User: How can an antibody grip a site where charged side chains sit right beside exposed tryptophans and small greasy patches? My target is a WYL domain-containing protein from Desmospora.

Target: MIDETLRQAIRQEVPVQMIYLDQKGCITQRWVRVQSISRADILVYCLHKRAYRRFKRERVLAAALEDWSFSRCGMTGSTGMIGVD

Starting antibody Fv: VH: EVQLQESGPSLVKPSQTLSLTCSVTGDSLTSRRYSWIRKFPGNKLEYMGYIDSDGRIFYHPSLKSRISITRDTSKNQYYLQLNSVTTEDTATYYCARGAYSYWGQGTSVTVSS VL: DIVLTQSPATLSVTPGDSVSLSCRASQSTSVFLHWYQQKSHESPRLLIKYVFEPASGIPSRFSGSGSGTDFTLSINSVETEDFGMYFCQQSYTGPSTFGGGTKLEIK

Predicted starting complex, target first:
Amino acid sequence: MIDETLRQAIRQEVPVQMIYLDQKGCITQRWVRVQSISRADILVYCLHKRAYRRFKRERVLAAALEDWSFSRCGMTGSTGMIGVD
Amino acid sequence: EVQLQESGPSLVKPSQTLSLTCSVTGDSLTSRRYSWIRKFPGNKLEYMGYIDSDGRIFYHPSLKSRISITRDTSKNQYYLQLNSVTTEDTATYYCARGAYSYWGQGTSVTVSS
Amino acid sequence: DIVLTQSPATLSVTPGDSVSLSCRASQSTSVFLHWYQQKSHESPRLLIKYVFEPASGIPSRFSGSGSGTDFTLSINSVETEDFGMYFCQQSYTGPSTFGGGTKLEIK
């Protein structure tokens, strides 16, 4: 589920909203463009920080593509995506 | 190299259906989102809708009752139909690849008696 | 719908001037704000995506800044080829919307 979303983001060249558990145990949320996926890590470009970062795959809690197909007028941003495999 | 080419009538009468074709070369329609955007006289742009790689469709809410976007993957073409046109639908129509899009050349459509 | 307001409507400059074009959103667009150039009788051309990121082949004199609801396109040392229309677009919420444009013209 998460892996397929990350691979789809690469193919379609669209950002992903990523929920991540950092080393301090904090849950973080960011928009990224996925560059590559390895066995243990993902390399992403963080859109807000404008920087490349490496994240551990096991710490990615949820991922959602940028998607306008849900067209409820007046909704701003995605509500935090909590996806589970 | 990806190329997008709009084709269709340049003149349509009020109340008729406007039908346009976008022919895509250099990319598969199933690899990305493809869109229709129009530019009115006076330089106003409107995002009309899209069809994505999975065939899912978005329509601008103001057009939802009269717009249809379809595709033929075997011809690598996608289509716009806009029903019940009025003179306010006079615009240059663009097909575009992706949400922030590389654009086709555009085709000018006039709705007039 | 998110309304994008561009200012000024027209900007008259001499080649070599540096300019800033404003785009303000009625509500946050996060980083989903893009800039286009459209010259007479041409299709729009993507300049900047995601507020800051130049599109492929865009000269370094173009840059973007801003956050949330207030965004700026900067052109350092305007060249004669830069005259034309400039549009901002938000892609944060559907429907995607465009600003009304800024015309950059020779003084």

Model: It has to cover the nonpolar patches while finding partners for any polar groups it buries. All structures and outcomes here are computed, so experiments might disagree. Numbering is sequential along each chain, and residues without a heavy-chain or light-chain label belong to the target.

User: The first trial combines light-chain S30D and F32L. The serine hydrogen-bonds to target H48, and the phenylalanine packs against P15, W31 and E66. Are these mutations harmful or helpful?

Model: Helpful, the predictions say, so this becomes the working design. The aspartate keeps the H48 bond and adds contact with W31, while the leucine gives up only P15. The pose shifts, perhaps because a smaller side chain lets the loop settle differently, but neither mutation can take sole credit.

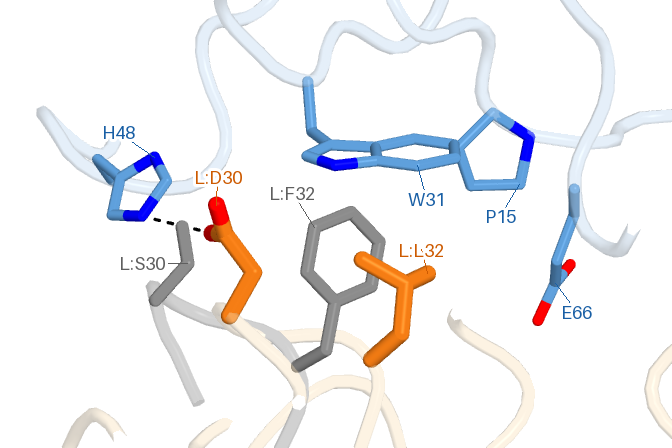
Light-chain S30D and F32L near target P15, W31, H48 and E66, with old side chains gray, new ones orange and target residues blue. Only one of the repeated predictions is pictured each time, with dashes for its possible hydrogen bonds; only those that persist from model to model count as bonds in the text.

User: Do heavy-chain R56D and light-chain Y92E damage the interface? The arginine now grazes target Q8, and the tyrosine rests on W31.

Model: Yes, predicted binding suffers, and both are dropped. The aspartate forms a salt bridge with R72, but the glutamate finds no steady partner and the pose moves. Uncovering W31 may cost more than the ion pair returns.

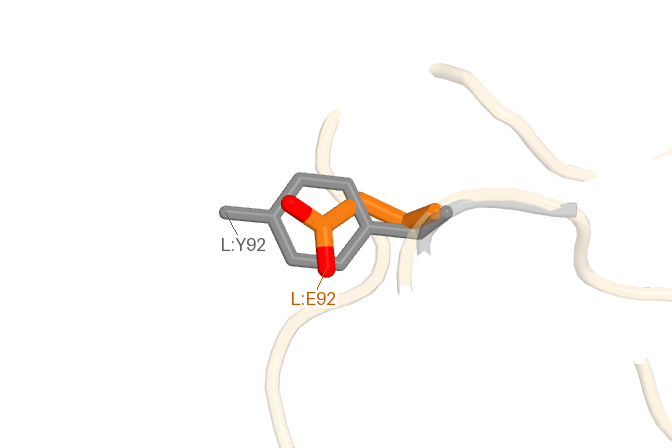
Light-chain Y92E, with the old binder overlaid on the new pose and no target residue close enough to draw.

User: Evaluate light-chain H34R with S91H. The histidine brushes target E66, and the serine hydrogen-bonds to it.

Model: The pair probably underperforms the working design. The arginine gains a salt bridge to E66 and the new histidine keeps the hydrogen bond, yet light-chain Y50 loses its hold on that glutamate. Two larger side chains may crowd it out.

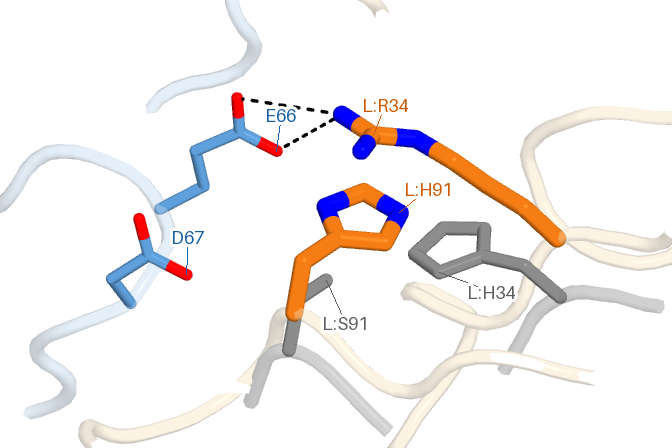
Light-chain H34R and S91H beside target E66 and D67.

User: Do heavy-chain Y34W and I57T with light-chain F52Y weaken binding? Only the phenylalanine has a steady contact, with target R50.

Model: No, they are predicted to strengthen it, and all three carry forward. The new tyrosine still lies against R50, and the other two remain out of contact. Heavy-chain R32 gains a backbone bond to R11 and heavy-chain R33 engages Q12, so the benefit may be indirect.

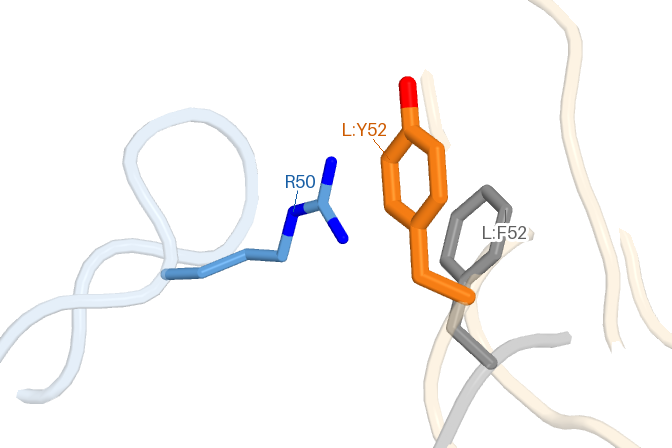
Light-chain F52Y beside target R50.

User: Light-chain Y52 packs against target R50, and light-chain Y92 against W31. Is a trial of Y52V with Y92I harmful or helpful?

Model: Apparently helpful in the model, and both join the working design. The valine hardly reaches R50. The isoleucine keeps W31, adds S69 and makes a backbone hydrogen bond with D67, which suggests that a compact hydrophobe lets this loop lie closer.

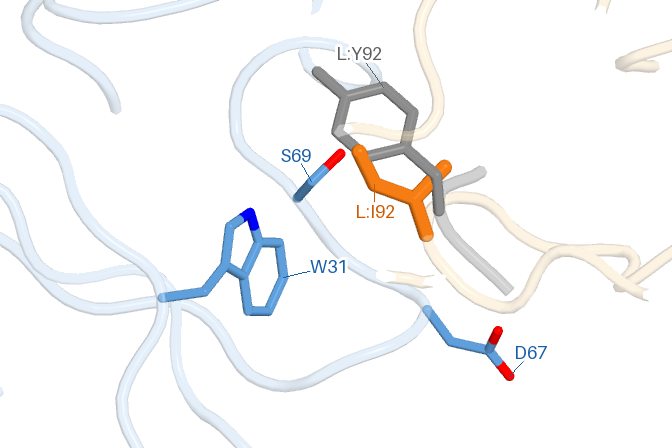
Light-chain Y92I with target W31, D67 and S69, the old binder overlaid on the new pose.

User: Would heavy-chain S53R and R56S damage the interface? The serine sits against target R11, and the arginine skims Q8.

Model: Yes, predicted binding suffers badly. The new arginine touches Q12 but brings positive charge near R11, and the new serine has no lasting contact. Repulsion may explain why the pose moves and heavy-chain R32 loses both R11 and E13.

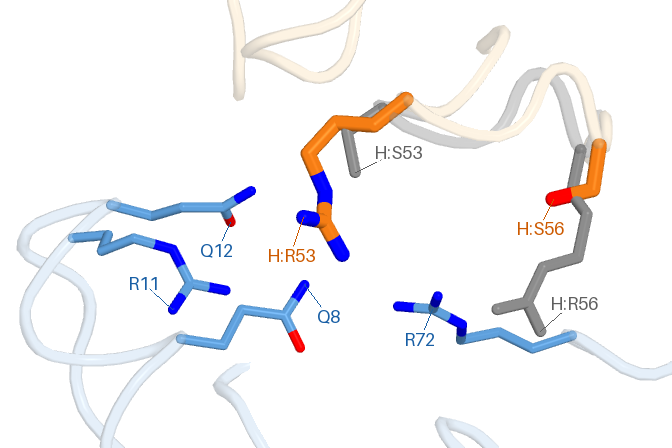
Heavy-chain S53R and R56S with target Q8, R11, Q12 and R72, the old binder overlaid on the new pose.

User: How do light-chain D30W and Y50F compare with the working design? The aspartate touches target W31 and bonds to H48, while the tyrosine covers P15 and L47.

Model: They probably fall far below it. The tryptophan packs against Q29 and W31 but loses the H48 bond, and the phenylalanine keeps P15 and L47. The pose shifts and backbone bonds to R11 and D67 disappear, so added bulk or lost polar groups may unseat the binder.

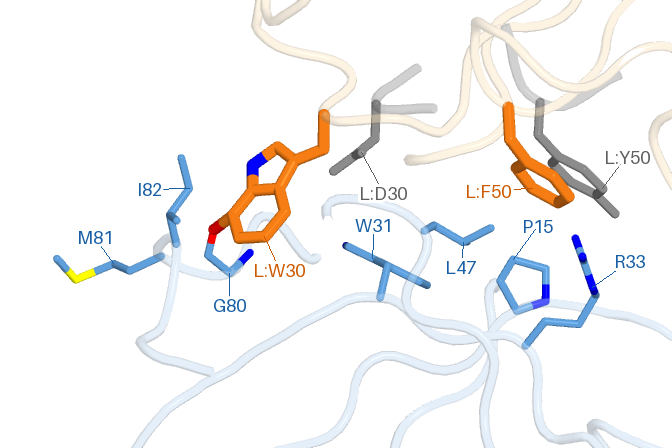
Light-chain D30W and Y50F near target P15, W31, R33 and L47.

User: Do heavy-chain Y50P and light-chain S91H weaken binding? The tyrosine hydrogen-bonds to target W68, and the serine bonds to E66 and, backbone to backbone, D67.

Model: Yes, in the prediction they do. Proline has no hydroxyl to offer and scarcely meets W68. The histidine bonds to D67, but the E66 bond and the backbone pairing are gone. Either loss could be responsible.

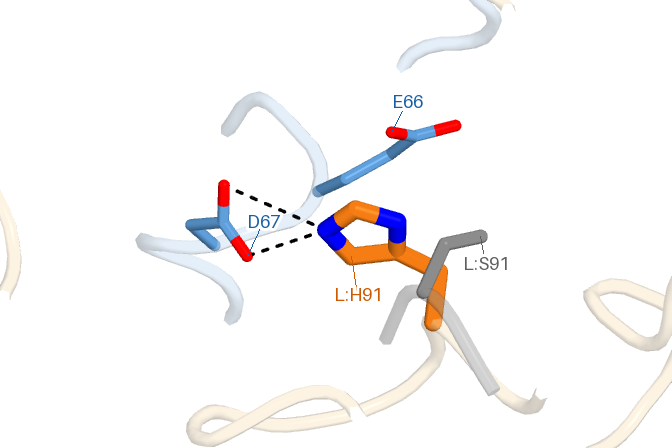
Light-chain S91H beside target E66 and D67.

User: Heavy-chain R33 bonds to target Q12 and the E66 backbone, touches V14 and pairs with D67. Heavy-chain F58 rests on W68. Are R33K and F58Y harmful or helpful?

Model: Harmful, according to the model. Both new side chains make only glancing contacts, and the pose shifts. Lysine keeps the charge but probably cannot replace arginine's flat group, which donates several hydrogen bonds at once.

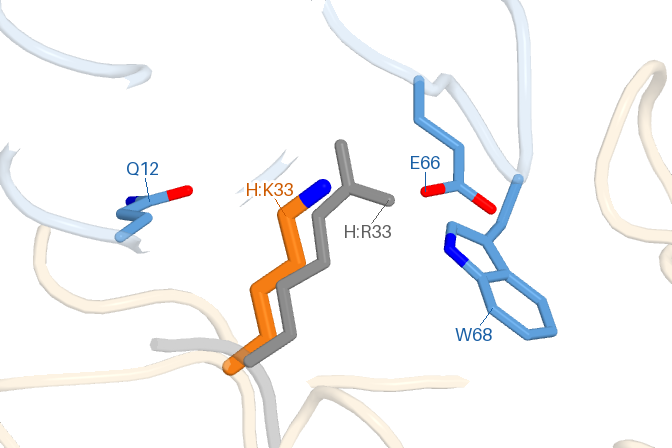
Heavy-chain R33K with target Q12, E66 and W68, the old binder overlaid on the new pose.

User: Do heavy-chain R32H and R33T with light-chain V31S damage the interface? The first arginine holds target R11 and E13, the second spans Q12 to D67, and the valine touches L47 and H48.

Model: Yes, predicted binding suffers severely. No reliable pose emerges, so there are no new contacts to read. Threonine is presumably too short for that span, though the three effects cannot be separated.

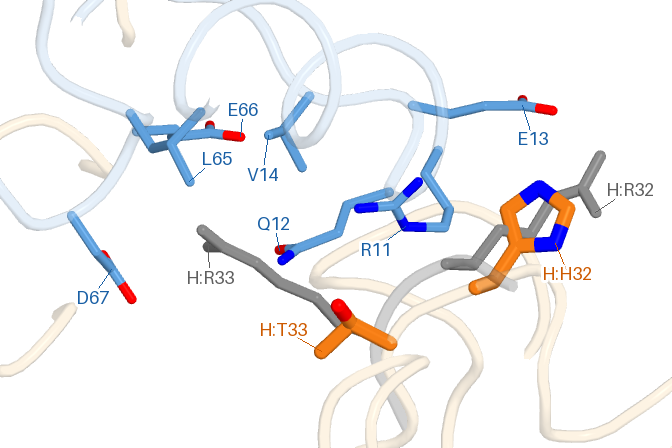
Heavy-chain R32H and R33T overlaid on the earlier pose, near target R11, Q12, E13 and D67.

User: Evaluate light-chain V31L with S91G. The valine lies against target L47 and H48, and the serine holds E66 and D67.

Model: They probably underperform the working design by a wide margin. Leucine keeps the valine's partners, while glycine all but lets go of E66 and D67. Losing the hydroxyl and loosening the backbone is the likelier cause.

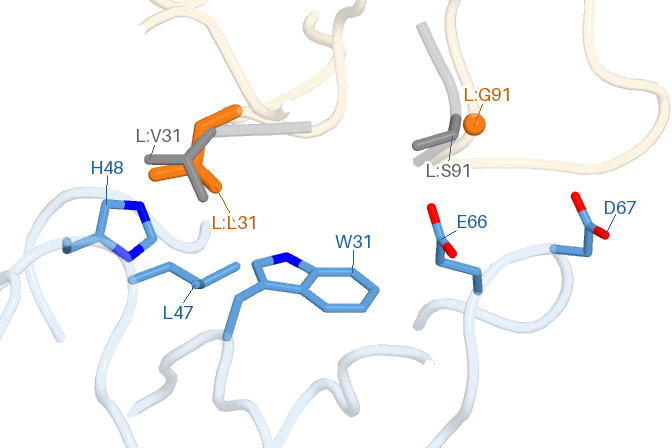
Light-chain V31L and S91G near target L47, H48, E66 and D67.

User: Do heavy-chain S53Y and light-chain Y50R weaken binding? The serine meets target R11, and the tyrosine covers P15 and L47.

Model: Yes, greatly in the prediction, which finds no trustworthy pose. A charge may suit that nonpolar patch poorly, or the new ring may not fit beside R11.

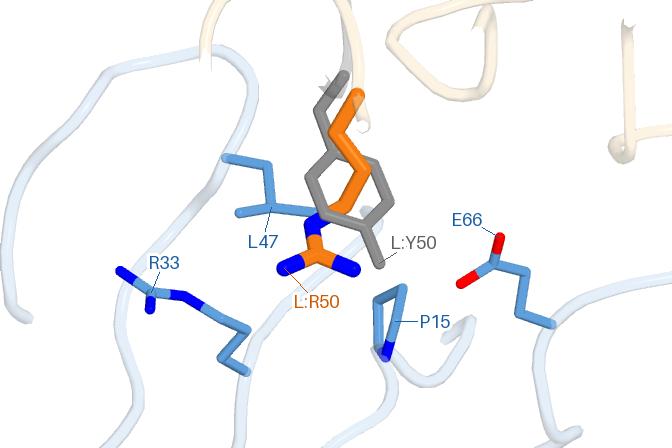
Light-chain Y50R near target P15, R33, L47 and E66.

User: Heavy-chain D54 bonds to target Q8 and forms a salt bridge with R11, and light-chain L32 touches W31. Are D54N and L32F harmful or helpful?

Model: Very harmful, the model suggests. Neutral asparagine loses the salt bridge and only grazes Q8. The restored phenylalanine adds P15 and L47, but the pose shifts and light-chain D30 leaves W31. The lost charge and the bulkier ring may both contribute.

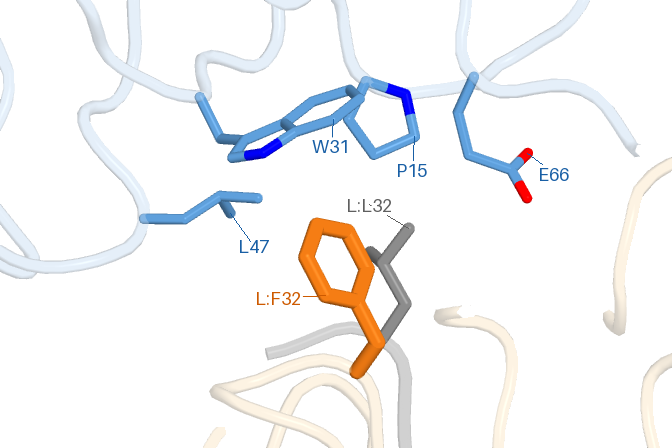
Light-chain L32F among target P15, W31, L47 and E66.

User: Would heavy-chain R33H and S53N with light-chain L32Y damage the interface? The arginine contacts target Q12, V14, E66 and D67, the serine R11, and the leucine W31.

Model: Yes, predicted binding drops sharply, with no dependable pose. Histidine probably lacks arginine's reach, although either accompanying mutation could share the blame.

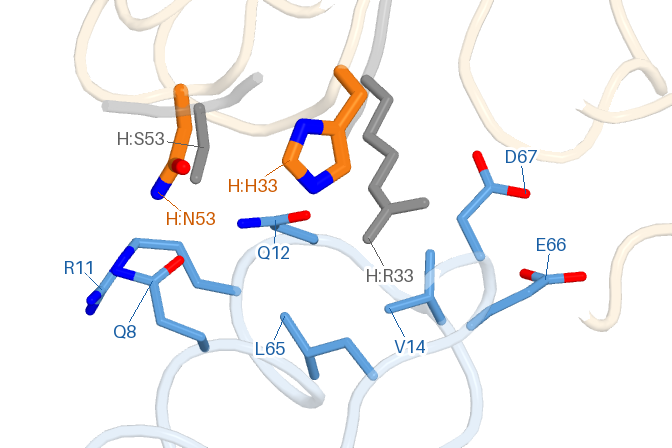
Heavy-chain R33H and S53N overlaid on the earlier pose, near target R11, Q12, E66 and D67.

User: Evaluate heavy-chain R32H with light-chain G94S. The arginine has a backbone bond to target R11 and a salt bridge to E13, and the glycine pairs with the D67 backbone.

Model: This probably outperforms the working design, and replaces it. Histidine keeps the R11 bond and touches E13, so that salt bridge looks dispensable. The serine retains the D67 pairing, packs against W68 and adds backbone-mediated bonds to D67 and R72, which plausibly explains the gain.

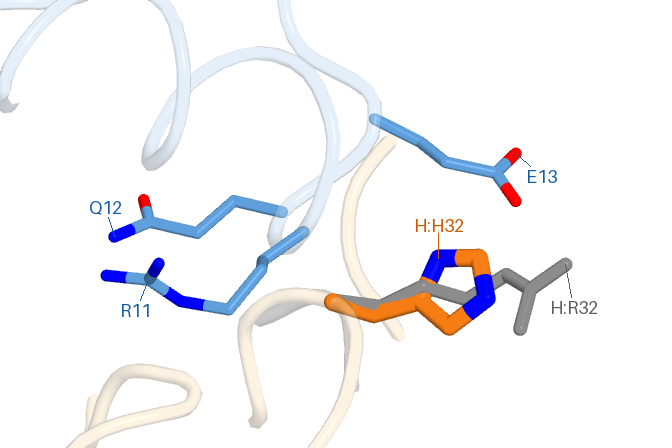
Heavy-chain R32H beside target R11, Q12 and E13.

User: Do light-chain L32Y, V52M and S94G weaken binding? The leucine touches target W31 and E66, the valine R50, and the serine D67, W68 and R72.

Model: Yes, the predicted loss is large, and the pose is too uncertain to interpret. Earlier designs tolerated that glycine, so I suspect the tyrosine's bulk, though the methionine is untested alone.

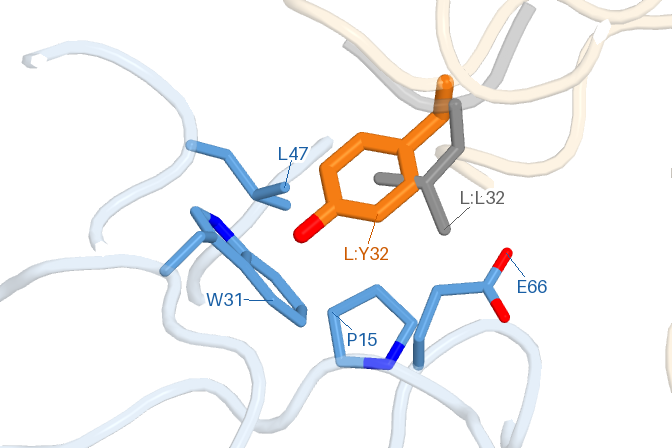
Light-chain L32Y near target P15, W31, L47 and E66.

User: Light-chain E53 forms a salt bridge with target R33, and light-chain S91 bonds to E66 and D67. Are E53F and S91R harmful or helpful?

Model: Strongly harmful, as modelled. The phenylalanine trades the salt bridge for packing against Y45 and R50. The arginine pairs with E66, but heavy-chain contacts with R11, Q12 and V14 are lost, perhaps because its length disturbs the fit.

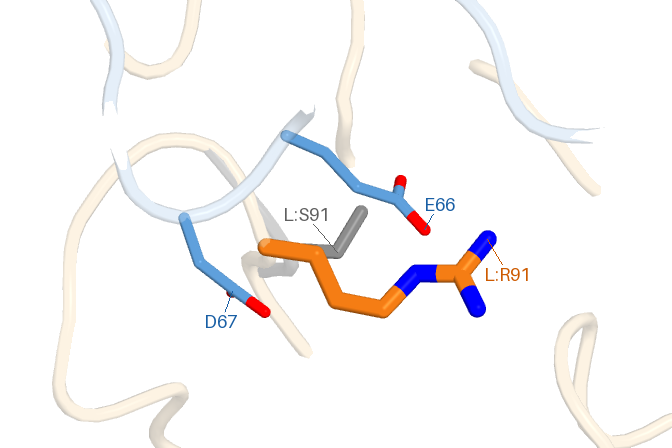
Light-chain S91R beside target E66 and D67.

User: Do heavy-chain S31A and light-chain Y50H damage the interface? The serine brushes target R11, while the tyrosine packs against P15, L47 and E66 and hydrogen-bonds to E66.

Model: Yes, predicted binding suffers. Alanine brushes R11 much as serine did, but histidine retains only L47. Its smaller ring probably cannot both cover the patch and reach the glutamate.

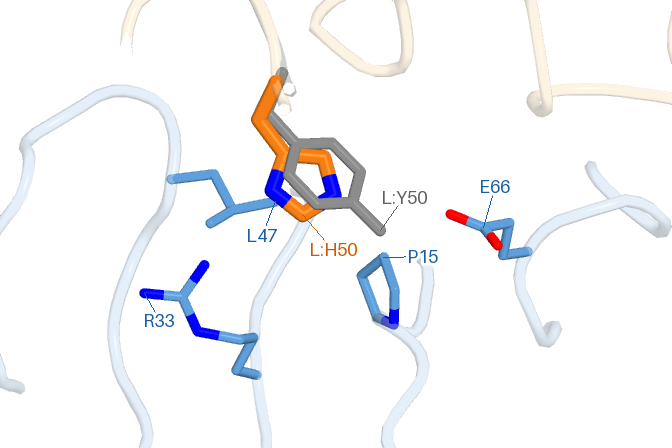
Light-chain Y50H near target P15, R33, L47 and E66.

User: Which design comes out best?

Model: The working design reached with heavy-chain R32H and light-chain G94S. It also carries heavy-chain Y34W and I57T and light-chain S30D, F32L, F52V and Y92I. It is predicted to bind far better than the start, with a confidently modelled interface.

Final design: VH: EVQLQESGPSLVKPSQTLSLTCSVTGDSLTSHRWSWIRKFPGNKLEYMGYIDSDGRTFYHPSLKSRISITRDTSKNQYYLQLNSVTTEDTATYYCARGAYSYWGQGTSVTVSS VL: DIVLTQSPATLSVTPGDSVSLSCRASQSTDVLLHWYQQKSHESPRLLIKYVVEPASGIPSRFSGSGSGTDFTLSINSVETEDFGMYFCQQSITSPSTFGGGTKLEIK

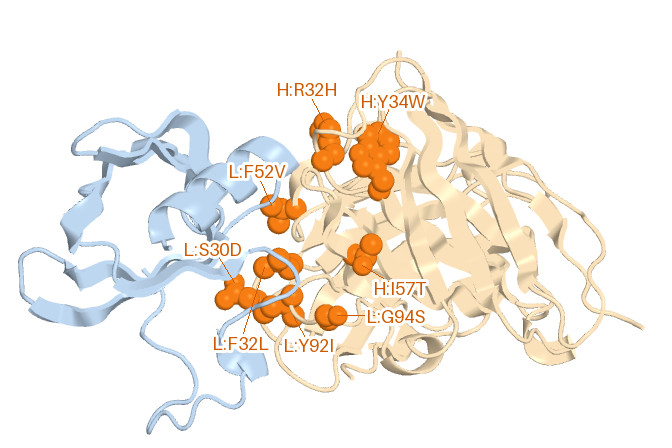
The final complex, with the target pale blue, the binder pale orange and side chains that differ from the start as orange spheres.

User: What does this target want from a binder?

Model: Around target W31 and H48, the predictions favor light-chain aspartate at 30 and compact hydrophobes at 31, 32 and 92. They favor light-chain Y50 covering P15 and L47 while bonding to E66, and light-chain E53 opposite target R33. Small light-chain serines at 91 and 94 suit backbone pairing with D67.

On the heavy chain, they favor R33 spanning target Q12 and E66, D54 opposite R11, and aromatics at 50 and 58 against W68. Heavy-chain position 32 keeps its backbone bond to R11 with either histidine or arginine.

They disfavor rings at light-chain 32, larger side chains at light-chain 91 or heavy-chain 53, and replacing heavy-chain R33 or light-chain Y50. New salt bridges do not rescue designs that lose contacts elsewhere. Since every trial combines mutations, each single-position preference remains an inference.